Nanobody design against dihydroneopterin aldolase

The target is dihydroneopterin aldolase, a folate biosynthesis enzyme, from Myxococcota. Its site here is a mostly helical surface that mixes hydrophobic and charged residues. Structures and binding changes come from computer prediction, not from experiment.

Target sequence: MVTEYTIRLHSIRFRTNMGASRSERSIPQEILVDVELTLPVAALPRRDLRRDAVDYGVIADLVVKEGLAEPYHLLETYAQRLVDRLLETTPALRVRVGATKLRVPTSHSVDRAVVELVASRD

Starting nanobody: QVQLQESGGGLVQPGGSLRLSCAASGRQFRSVMMSWFRQAPGKEREFVATAFWLGDFKFYADSVQGRFTVSRDNAKNTVYLQMNSLKPEDTAVYYCAIRRVEYGRPTYDYWGQGTQVTVSS

Predicted starting complex, target first:
Amino acid sequence: MVTEYTIRLHSIRFRTNMGASRSERSIPQEILVDVELTLPVAALPRRDLRRDAVDYGVIADLVVKEGLAEPYHLLETYAQRLVDRLLETTPALRVRVGATKLRVPTSHSVDRAVVELVASRD
Amino acid sequence: QVQLQESGGGLVQPGGSLRLSCAASGRQFRSVMMSWFRQAPGKEREFVATAFWLGDFKFYADSVQGRFTVSRDNAKNTVYLQMNSLKPEDTAVYYCAIRRVEYGRPTYDYWGQGTQVTVSS
């Protein structure tokens, strides 16, 4: 018996002014976002109609719009805001958000930094 | 600043039907959730129904499942509650509210005035 299903959007890409320091925020950073929504089986379309399904394009637009809404200092803050928006607007039972910063300003060799948040409804 | 206006309440006999409306006006309410609550005399306000705007998913309190139907008209920023097979215990003031989520928890900061539904013989 199917009890839930998962939608994943991988590597939603956009550029935004993000970072802890003012100099970091003065240069747009490339951000990748992964989203996983775990949905109750009741949210599966009962008919083969687009209006019955969770719209992937709308989710991607929400991710980008949230990321451009303000110059976040921390990936954690952006990821938390995105989790809240997804829990608010979808019937998801669980949301996983991974936000990746492709440039890491450190004295060591770090390829990328990822912040991942997982939240459940209730 | 946001305003919510409910309408459609009234007096109805048991077994009857009513359709409530909640219109949102003001700032941007596209993409926000509107949920229905009710409060009977001497009782705490209780959740009734909500419709999520992504997908056609609806959620109901057990006490109204199968009798009430929630729907949305996004063009009008309006949600509806179709109430069928009404019972005396459905008598209450019905409110709509905007559902927000903060740190994974739902909050309801914006409420309408309410509309009275009375089910009596």

Numbering is sequential along each chain, with no antibody scheme applied. Every edit is in the binder, and each variant is made from and compared with the template, the best design so far.

Variant 1. In CDR2, leucine 54 goes to serine and aspartate 56 to arginine; in CDR3, glycine 104 goes to glutamine. Leu54 rests on target Val58, Thr89 and Thr90, Asp56 has no steady partner, and Gly104's backbone hydrogen-bonds to target Asp84. Under these edits, the interface is predicted to weaken. No reliable pose emerges; losing leucine's hydrophobic bulk is one possible cause.

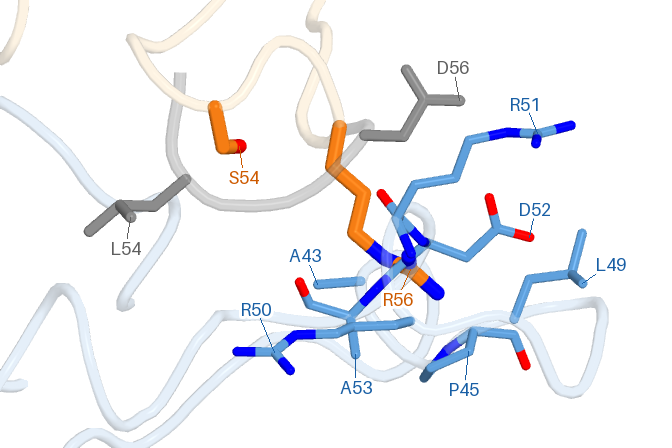
Leucine 54 to serine and aspartate 56 to arginine, overlaid on the template's pose near target Arg51 and Asp52, with old side chains gray, new ones orange and target residues blue. In every panel, a dashed line is a polar contact in that particular model; the text goes by what most predictions agree on, which may be fewer bonds.

Variant 2. Valine 32 in CDR1 and tryptophan 53 in CDR2 both go to asparagine. Val32 makes no lasting contact, while Trp53 lies against target Val58 and Thr89. This variant is predicted to bind worse. Its placement is uncertain, and either polar replacement could be responsible.

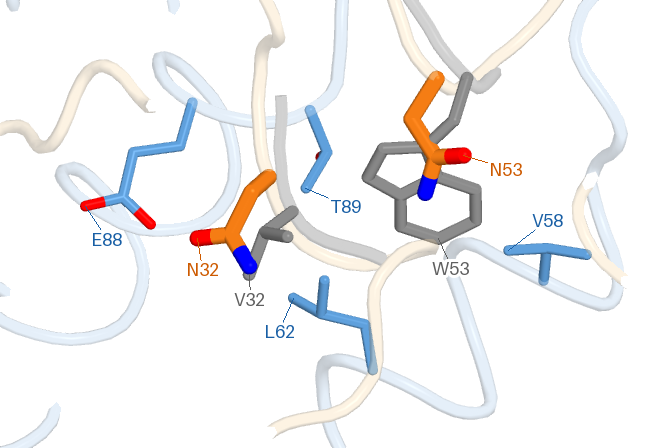
Tryptophan 53 and valine 32 to asparagine, with target Val58, Glu88 and Thr89.

Variant 3. Tryptophan 53 goes to proline, and glutamate 102 in CDR3, which only grazes target Asp84, goes to serine. The computed effect on binding is neutral, and the template stays. Pro53 keeps Trp53's contact with Thr89 but not Val58, while binder Met33 and Asp56 gain backbone hydrogen bonds to target Glu88 and Arg51. The large ring appears dispensable.

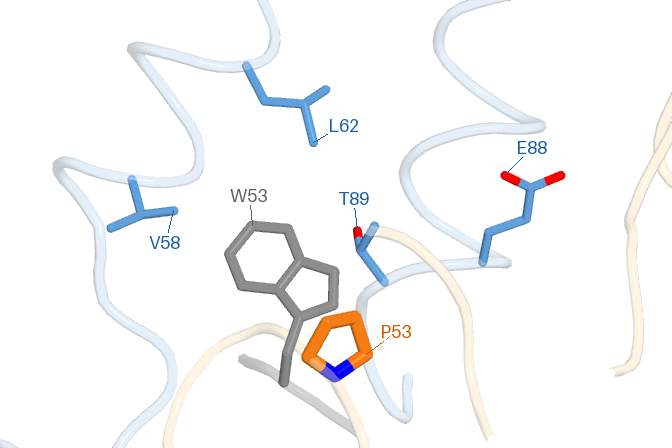
Tryptophan 53 to proline, with target Val58, Leu62 and Thr89.

Variant 4. In CDR2, phenylalanine 52 goes to tyrosine and glycine 55 to serine. Phe52 sits against target Thr90, Pro91 and Arg121; Gly55 brushes target Val54. The interface is expected to become weaker. The model finds no dependable pose. The added hydroxyl may fit poorly, or the loop may need glycine's backbone freedom.

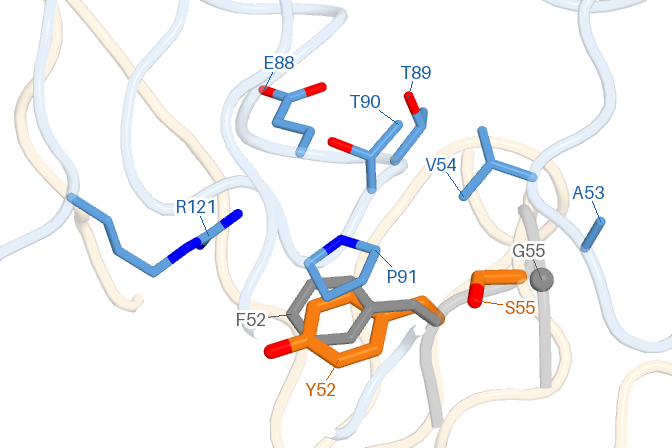
Phenylalanine 52 to tyrosine and glycine 55 to serine, with target Val54, Thr90 and Pro91.

Variant 5. Methionine 33 in CDR1 goes to glutamine and tyrosine 103 in CDR3 to glycine. Met33 touches target Glu88; Tyr103 touches target Gln80 and bonds to Asp84 through its backbone. The variant is predicted to bind better and becomes the template. Gln33 still meets Glu88, and Gly103 keeps the backbone bond. Binder Phe52, Leu54 and Phe57 gain target Thr89, Ile59 and Val54 respectively, though Phe57 leaves Pro40 and Ala42. CDR2 may be settling differently, through either edit.

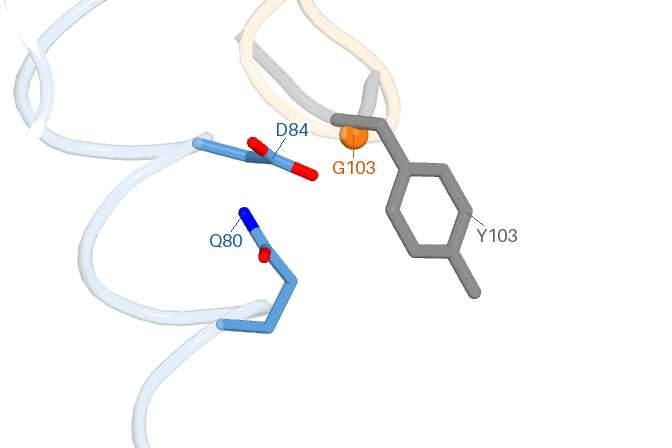
Tyrosine 103 to glycine, with target Gln80 and Asp84.

Variant 6. Glutamine 33 goes to alanine, tryptophan 53 to proline, and arginine 99 in CDR3 to leucine. Gln33 contacts target Glu88 and Trp53 contacts Thr89; Arg99 hydrogen-bonds to target Leu87's backbone but lies near the positive Arg121. The predicted effect is an improvement, and all three edits carry forward. Ala33 and Leu99 make only glancing contact, Pro53 holds Thr89, and binder Phe52 now reaches Glu88 and Arg121. Relief of charge repulsion is a plausible contributor.

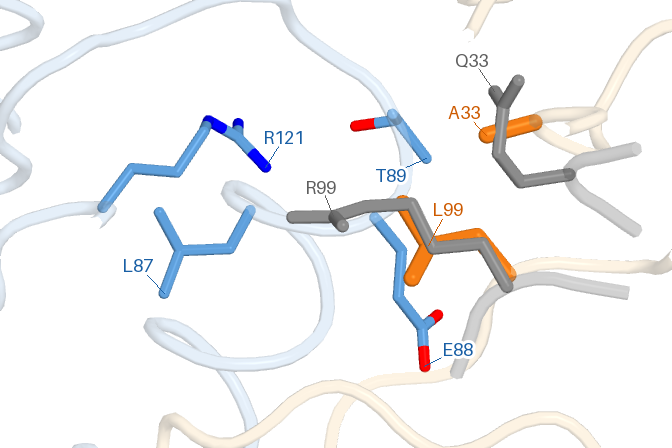
Arginine 99 to leucine and glutamine 33 to alanine, with target Leu87, Glu88 and Arg121.

Variant 7. Phenylalanine 59 in CDR2 goes to tyrosine, glycine 103 to isoleucine and glycine 104 to leucine. Phe59 covers target Pro91, Leu93 and Arg121, and both glycines bond to target Asp84. The modelled interface becomes weaker. Tyr59 gains a hydrogen bond to Pro91's backbone but loses Leu93. Ile103 adds target Gln80, Leu104 adds Val83 and Ala119, and the Asp84 bonds persist. These contacts do not readily explain the decline.

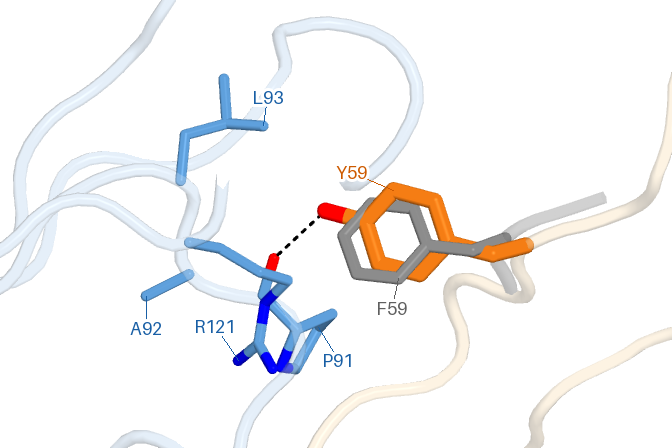
Phenylalanine 59 to tyrosine, with target Pro91, Leu93 and Arg121.

Variant 8. Leucine 99 and glutamate 102 go to arginine, and glycine 103 to tyrosine. Leu99 skims target Leu87, Glu88 and Arg121, Glu102 skims Asp84, and Gly103 bonds to Asp84. The variant is expected to bind worse. Arg99 regains its Leu87 bond and its closeness to Arg121, which binder Phe52 no longer touches. Arg102 hardly engages, and Tyr103 reaches Gln80. Renewed repulsion would fit variant 6, although neither variant isolates it.

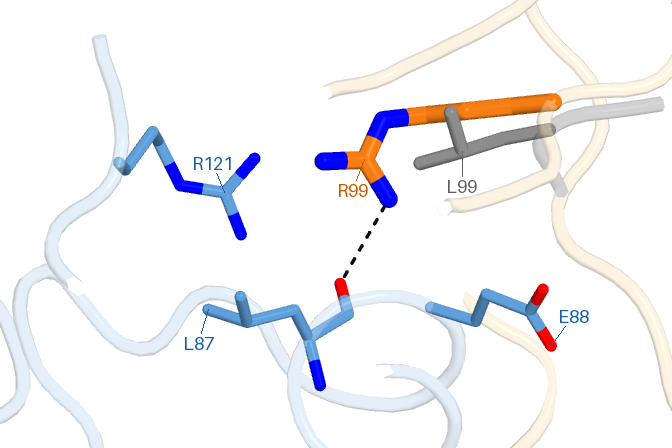
Leucine 99 to arginine, with target Leu87, Glu88 and Arg121.

Variant 9. Valine 32, which has no steady partner, goes to proline, and glutamate 102, at the edge of target Asp84, goes to serine. The computed effect is a reduction in binding. Contacts are unchanged and offer no explanation. Since Ser102 appears in the neutral variant 3, proline distorting CDR1 is a reasonable suspicion.

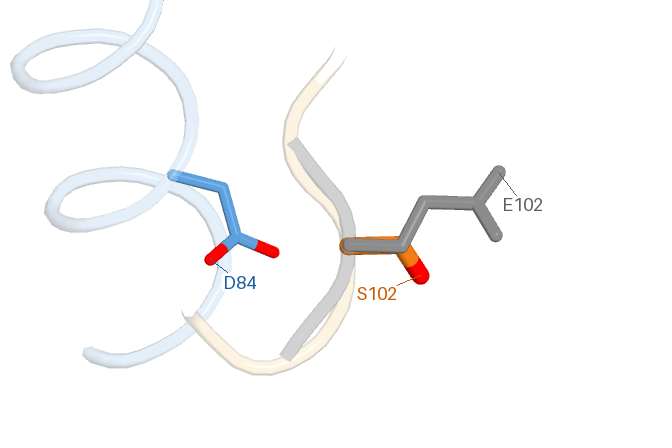
Glutamate 102 to serine, with target Asp84.

Variant 10. Phenylalanine 57 in CDR2 goes to tryptophan and glutamate 102 to tyrosine. Phe57 nestles among target Pro40, Ala42, Ala43 and Pro91; Glu102 grazes Asp84. The interface is predicted to weaken. Trp57 trades Pro40 and Ala42 for Leu39, Val54 and Thr90 and hydrogen-bonds to Ala43's backbone, while Tyr102 stays peripheral. Binder Phe52 and Phe59 both lose target Arg121, so the larger ring may displace its neighbors.

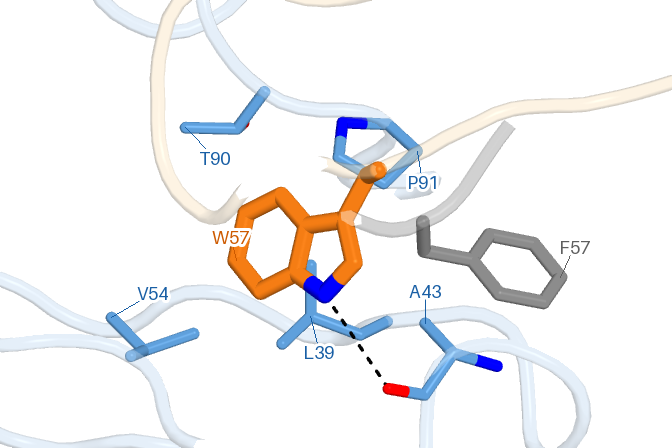
Phenylalanine 57 to tryptophan, with the old binder overlaid on the new pose near target Leu39, Ala43 and Pro91.

Variant 11. Phenylalanine 52 goes to leucine, leucine 54 to glutamine and phenylalanine 59 to glutamate. Both rings press on target Pro91 and Arg121, and Leu54 on Val58, Thr89 and Thr90. The variant is predicted to bind far worse. No trustworthy pose remains, probably because so much of CDR2's hydrophobic face changes at once.

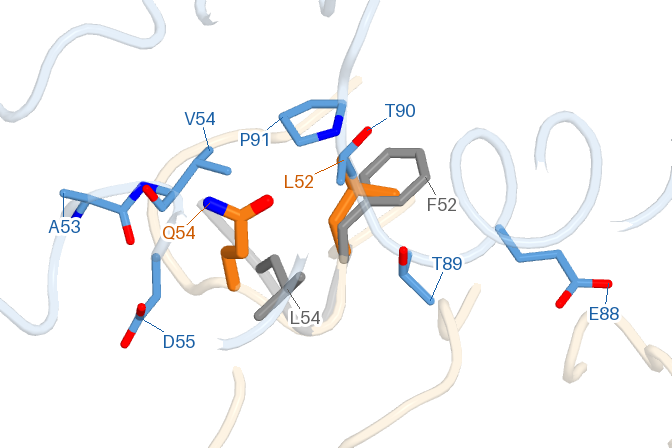
Phenylalanine 52 to leucine and leucine 54 to glutamine, overlaid on the template's pose near target Thr89, Thr90 and Pro91.

Variant 12. Leucine 54 goes to isoleucine and aspartate 56 to alanine. Leu54 contacts target Val58, Thr89 and Thr90, and Asp56 now lies near the likewise negative target Asp52. The modelled effect is an improvement, making this the template. Ile54 adds target Ile59 and retains the backbone bond to Thr89, while Ala56 settles against Asp52. Closer packing, reduced repulsion or both could account for the gain.

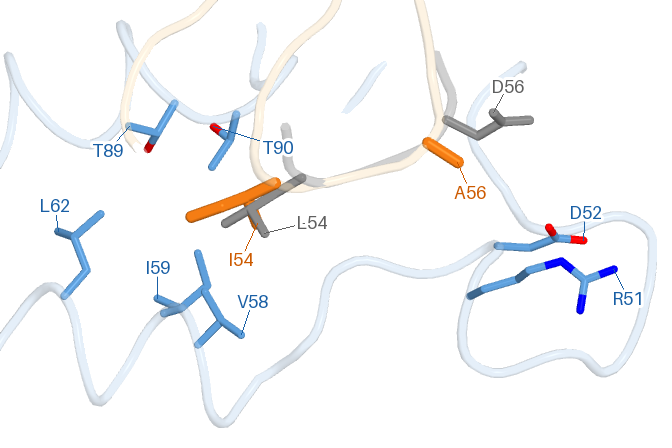
Leucine 54 to isoleucine and aspartate 56 to alanine, with target Asp52, Val58 and Ile59.

Variant 13. Isoleucine 54, lying against target Val58, Ile59, Thr89 and Thr90, goes back to leucine. Threonine 107 in CDR3, without a steady contact, goes to serine. The predicted interface is neither stronger nor weaker, so the template stands. Leu54 gives up Ile59, and binder Val32 picks up target Glu88. This suggests that Ala56 supplies much of the preceding gain.

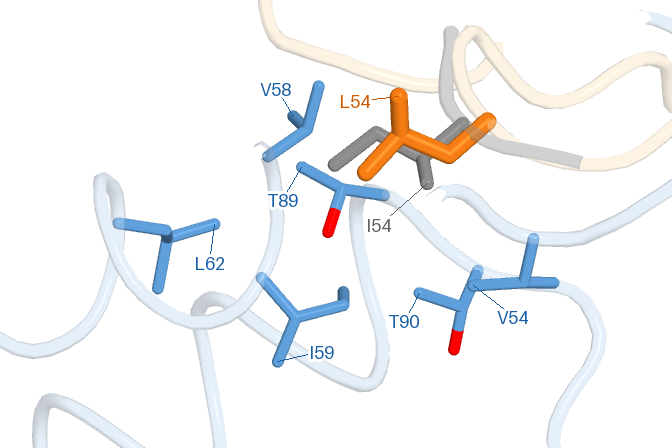
Isoleucine 54 to leucine, with target Val58, Ile59 and Thr89.

Variant 14. Arginine 100 in CDR3 and glycine 103 both go to tyrosine. Arg100 forms a salt bridge with target Glu88 but sits near Arg85; Gly103 bonds to Asp84. The variant is expected to bind no differently and is not kept. Tyr100 scarcely meets Glu88, while Tyr103 adds Gln80 and keeps the Asp84 bond. Losing attraction and repulsion together may balance out, and glycine is apparently not required at 103.

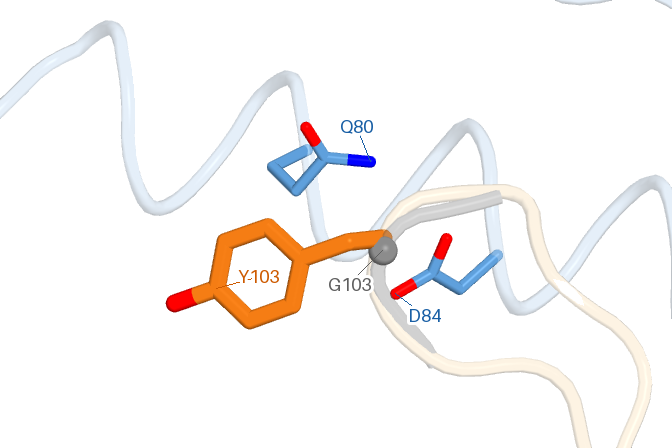
Glycine 103 to tyrosine, with target Gln80 and Asp84.

Variant 15. Phenylalanine 52 goes to methionine, phenylalanine 57 to glutamate and glycine 103 to alanine. Phe52 spans target Glu88 to Pro91 and Arg121, Phe57 meets Pro40, Ala42, Ala43 and Pro91, and Gly103 bonds to Asp84. The computed effect is a large reduction in binding. The pose becomes unreliable, likely because two rings disappear and a charge faces a nonpolar patch.

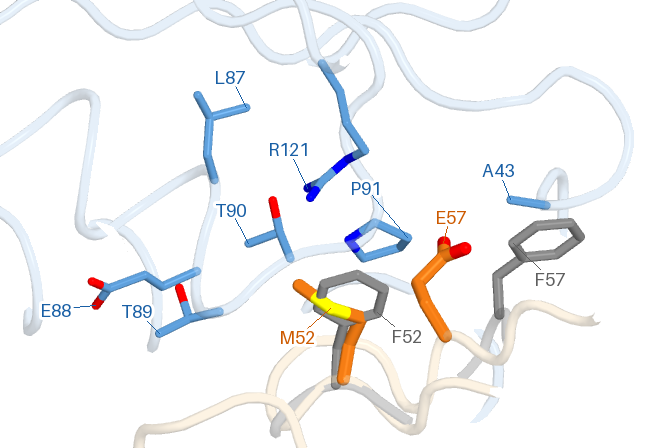
Phenylalanine 52 to methionine and phenylalanine 57 to glutamate, overlaid on the template's pose near target Ala43, Thr90 and Pro91.

Variant 16. In CDR3, valine 101 goes to asparagine and glycine 104 to aspartate. Val101 fits against target Asp84, Leu87 and Glu88, with backbone bonds to Arg85 and Glu88; Gly104 bonds to Asp84. The interface is predicted to become weaker. Asn101 gains a hydrogen bond to Asp84 but loses the one to Arg85. Asp104 drops its backbone bond and brings negative charge beside Asp84, a likely penalty.

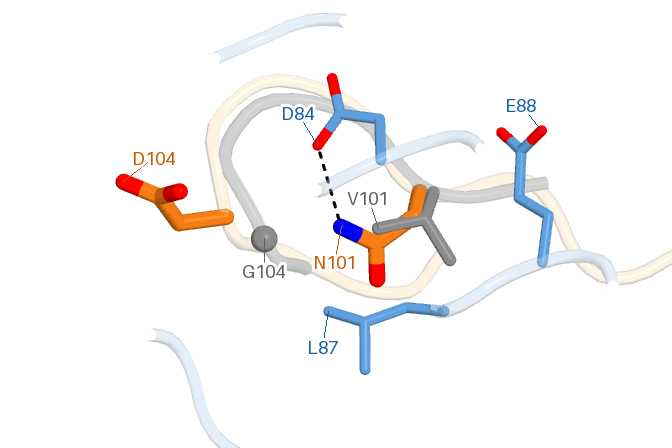
Valine 101 to asparagine and glycine 104 to aspartate, with target Asp84, Leu87 and Glu88.

The best design is variant 12, with a confidently modelled interface and far better predicted binding than the start. It carries Ala33, Pro53, Ile54, Ala56, Leu99 and Gly103.

Final nanobody: QVQLQESGGGLVQPGGSLRLSCAASGRQFRSVAMSWFRQAPGKEREFVATAFPIGAFKFYADSVQGRFTVSRDNAKNTVYLQMNSLKPEDTAVYYCAILRVEGGRPTYDYWGQGTQVTVSS

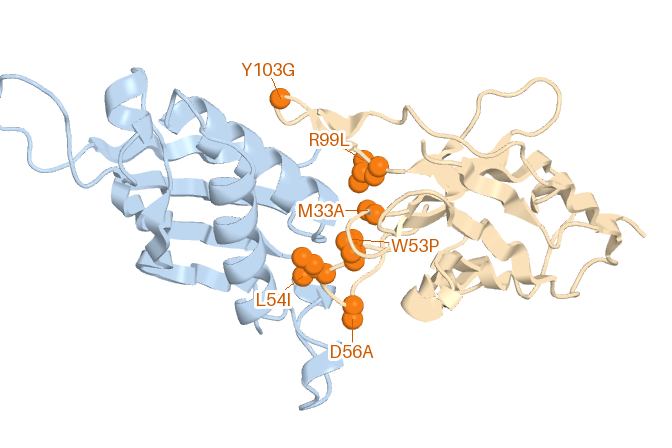
The final complex, with the target pale blue, the binder pale orange and side chains that differ from the start as orange spheres.

The predictions favor a hydrophobic CDR2: phenylalanines at binder positions 52, 57 and 59 around target Pro91, and isoleucine or leucine at 54 against target Val58, Thr89 and Thr90. Proline suffices at 53. In CDR3, they favor Val101 beside target Leu87 and Glu88, with the backbone at 103 and 104 bonding to target Asp84. The salt bridge from binder Arg100 appears replaceable.

They also favor uncharged residues at binder 56 and 99, near target Asp52 and Arg121. Edits to avoid include an acid at 104, polar residues at 54 and replacements of the three phenylalanines, although each is tested only alongside other edits.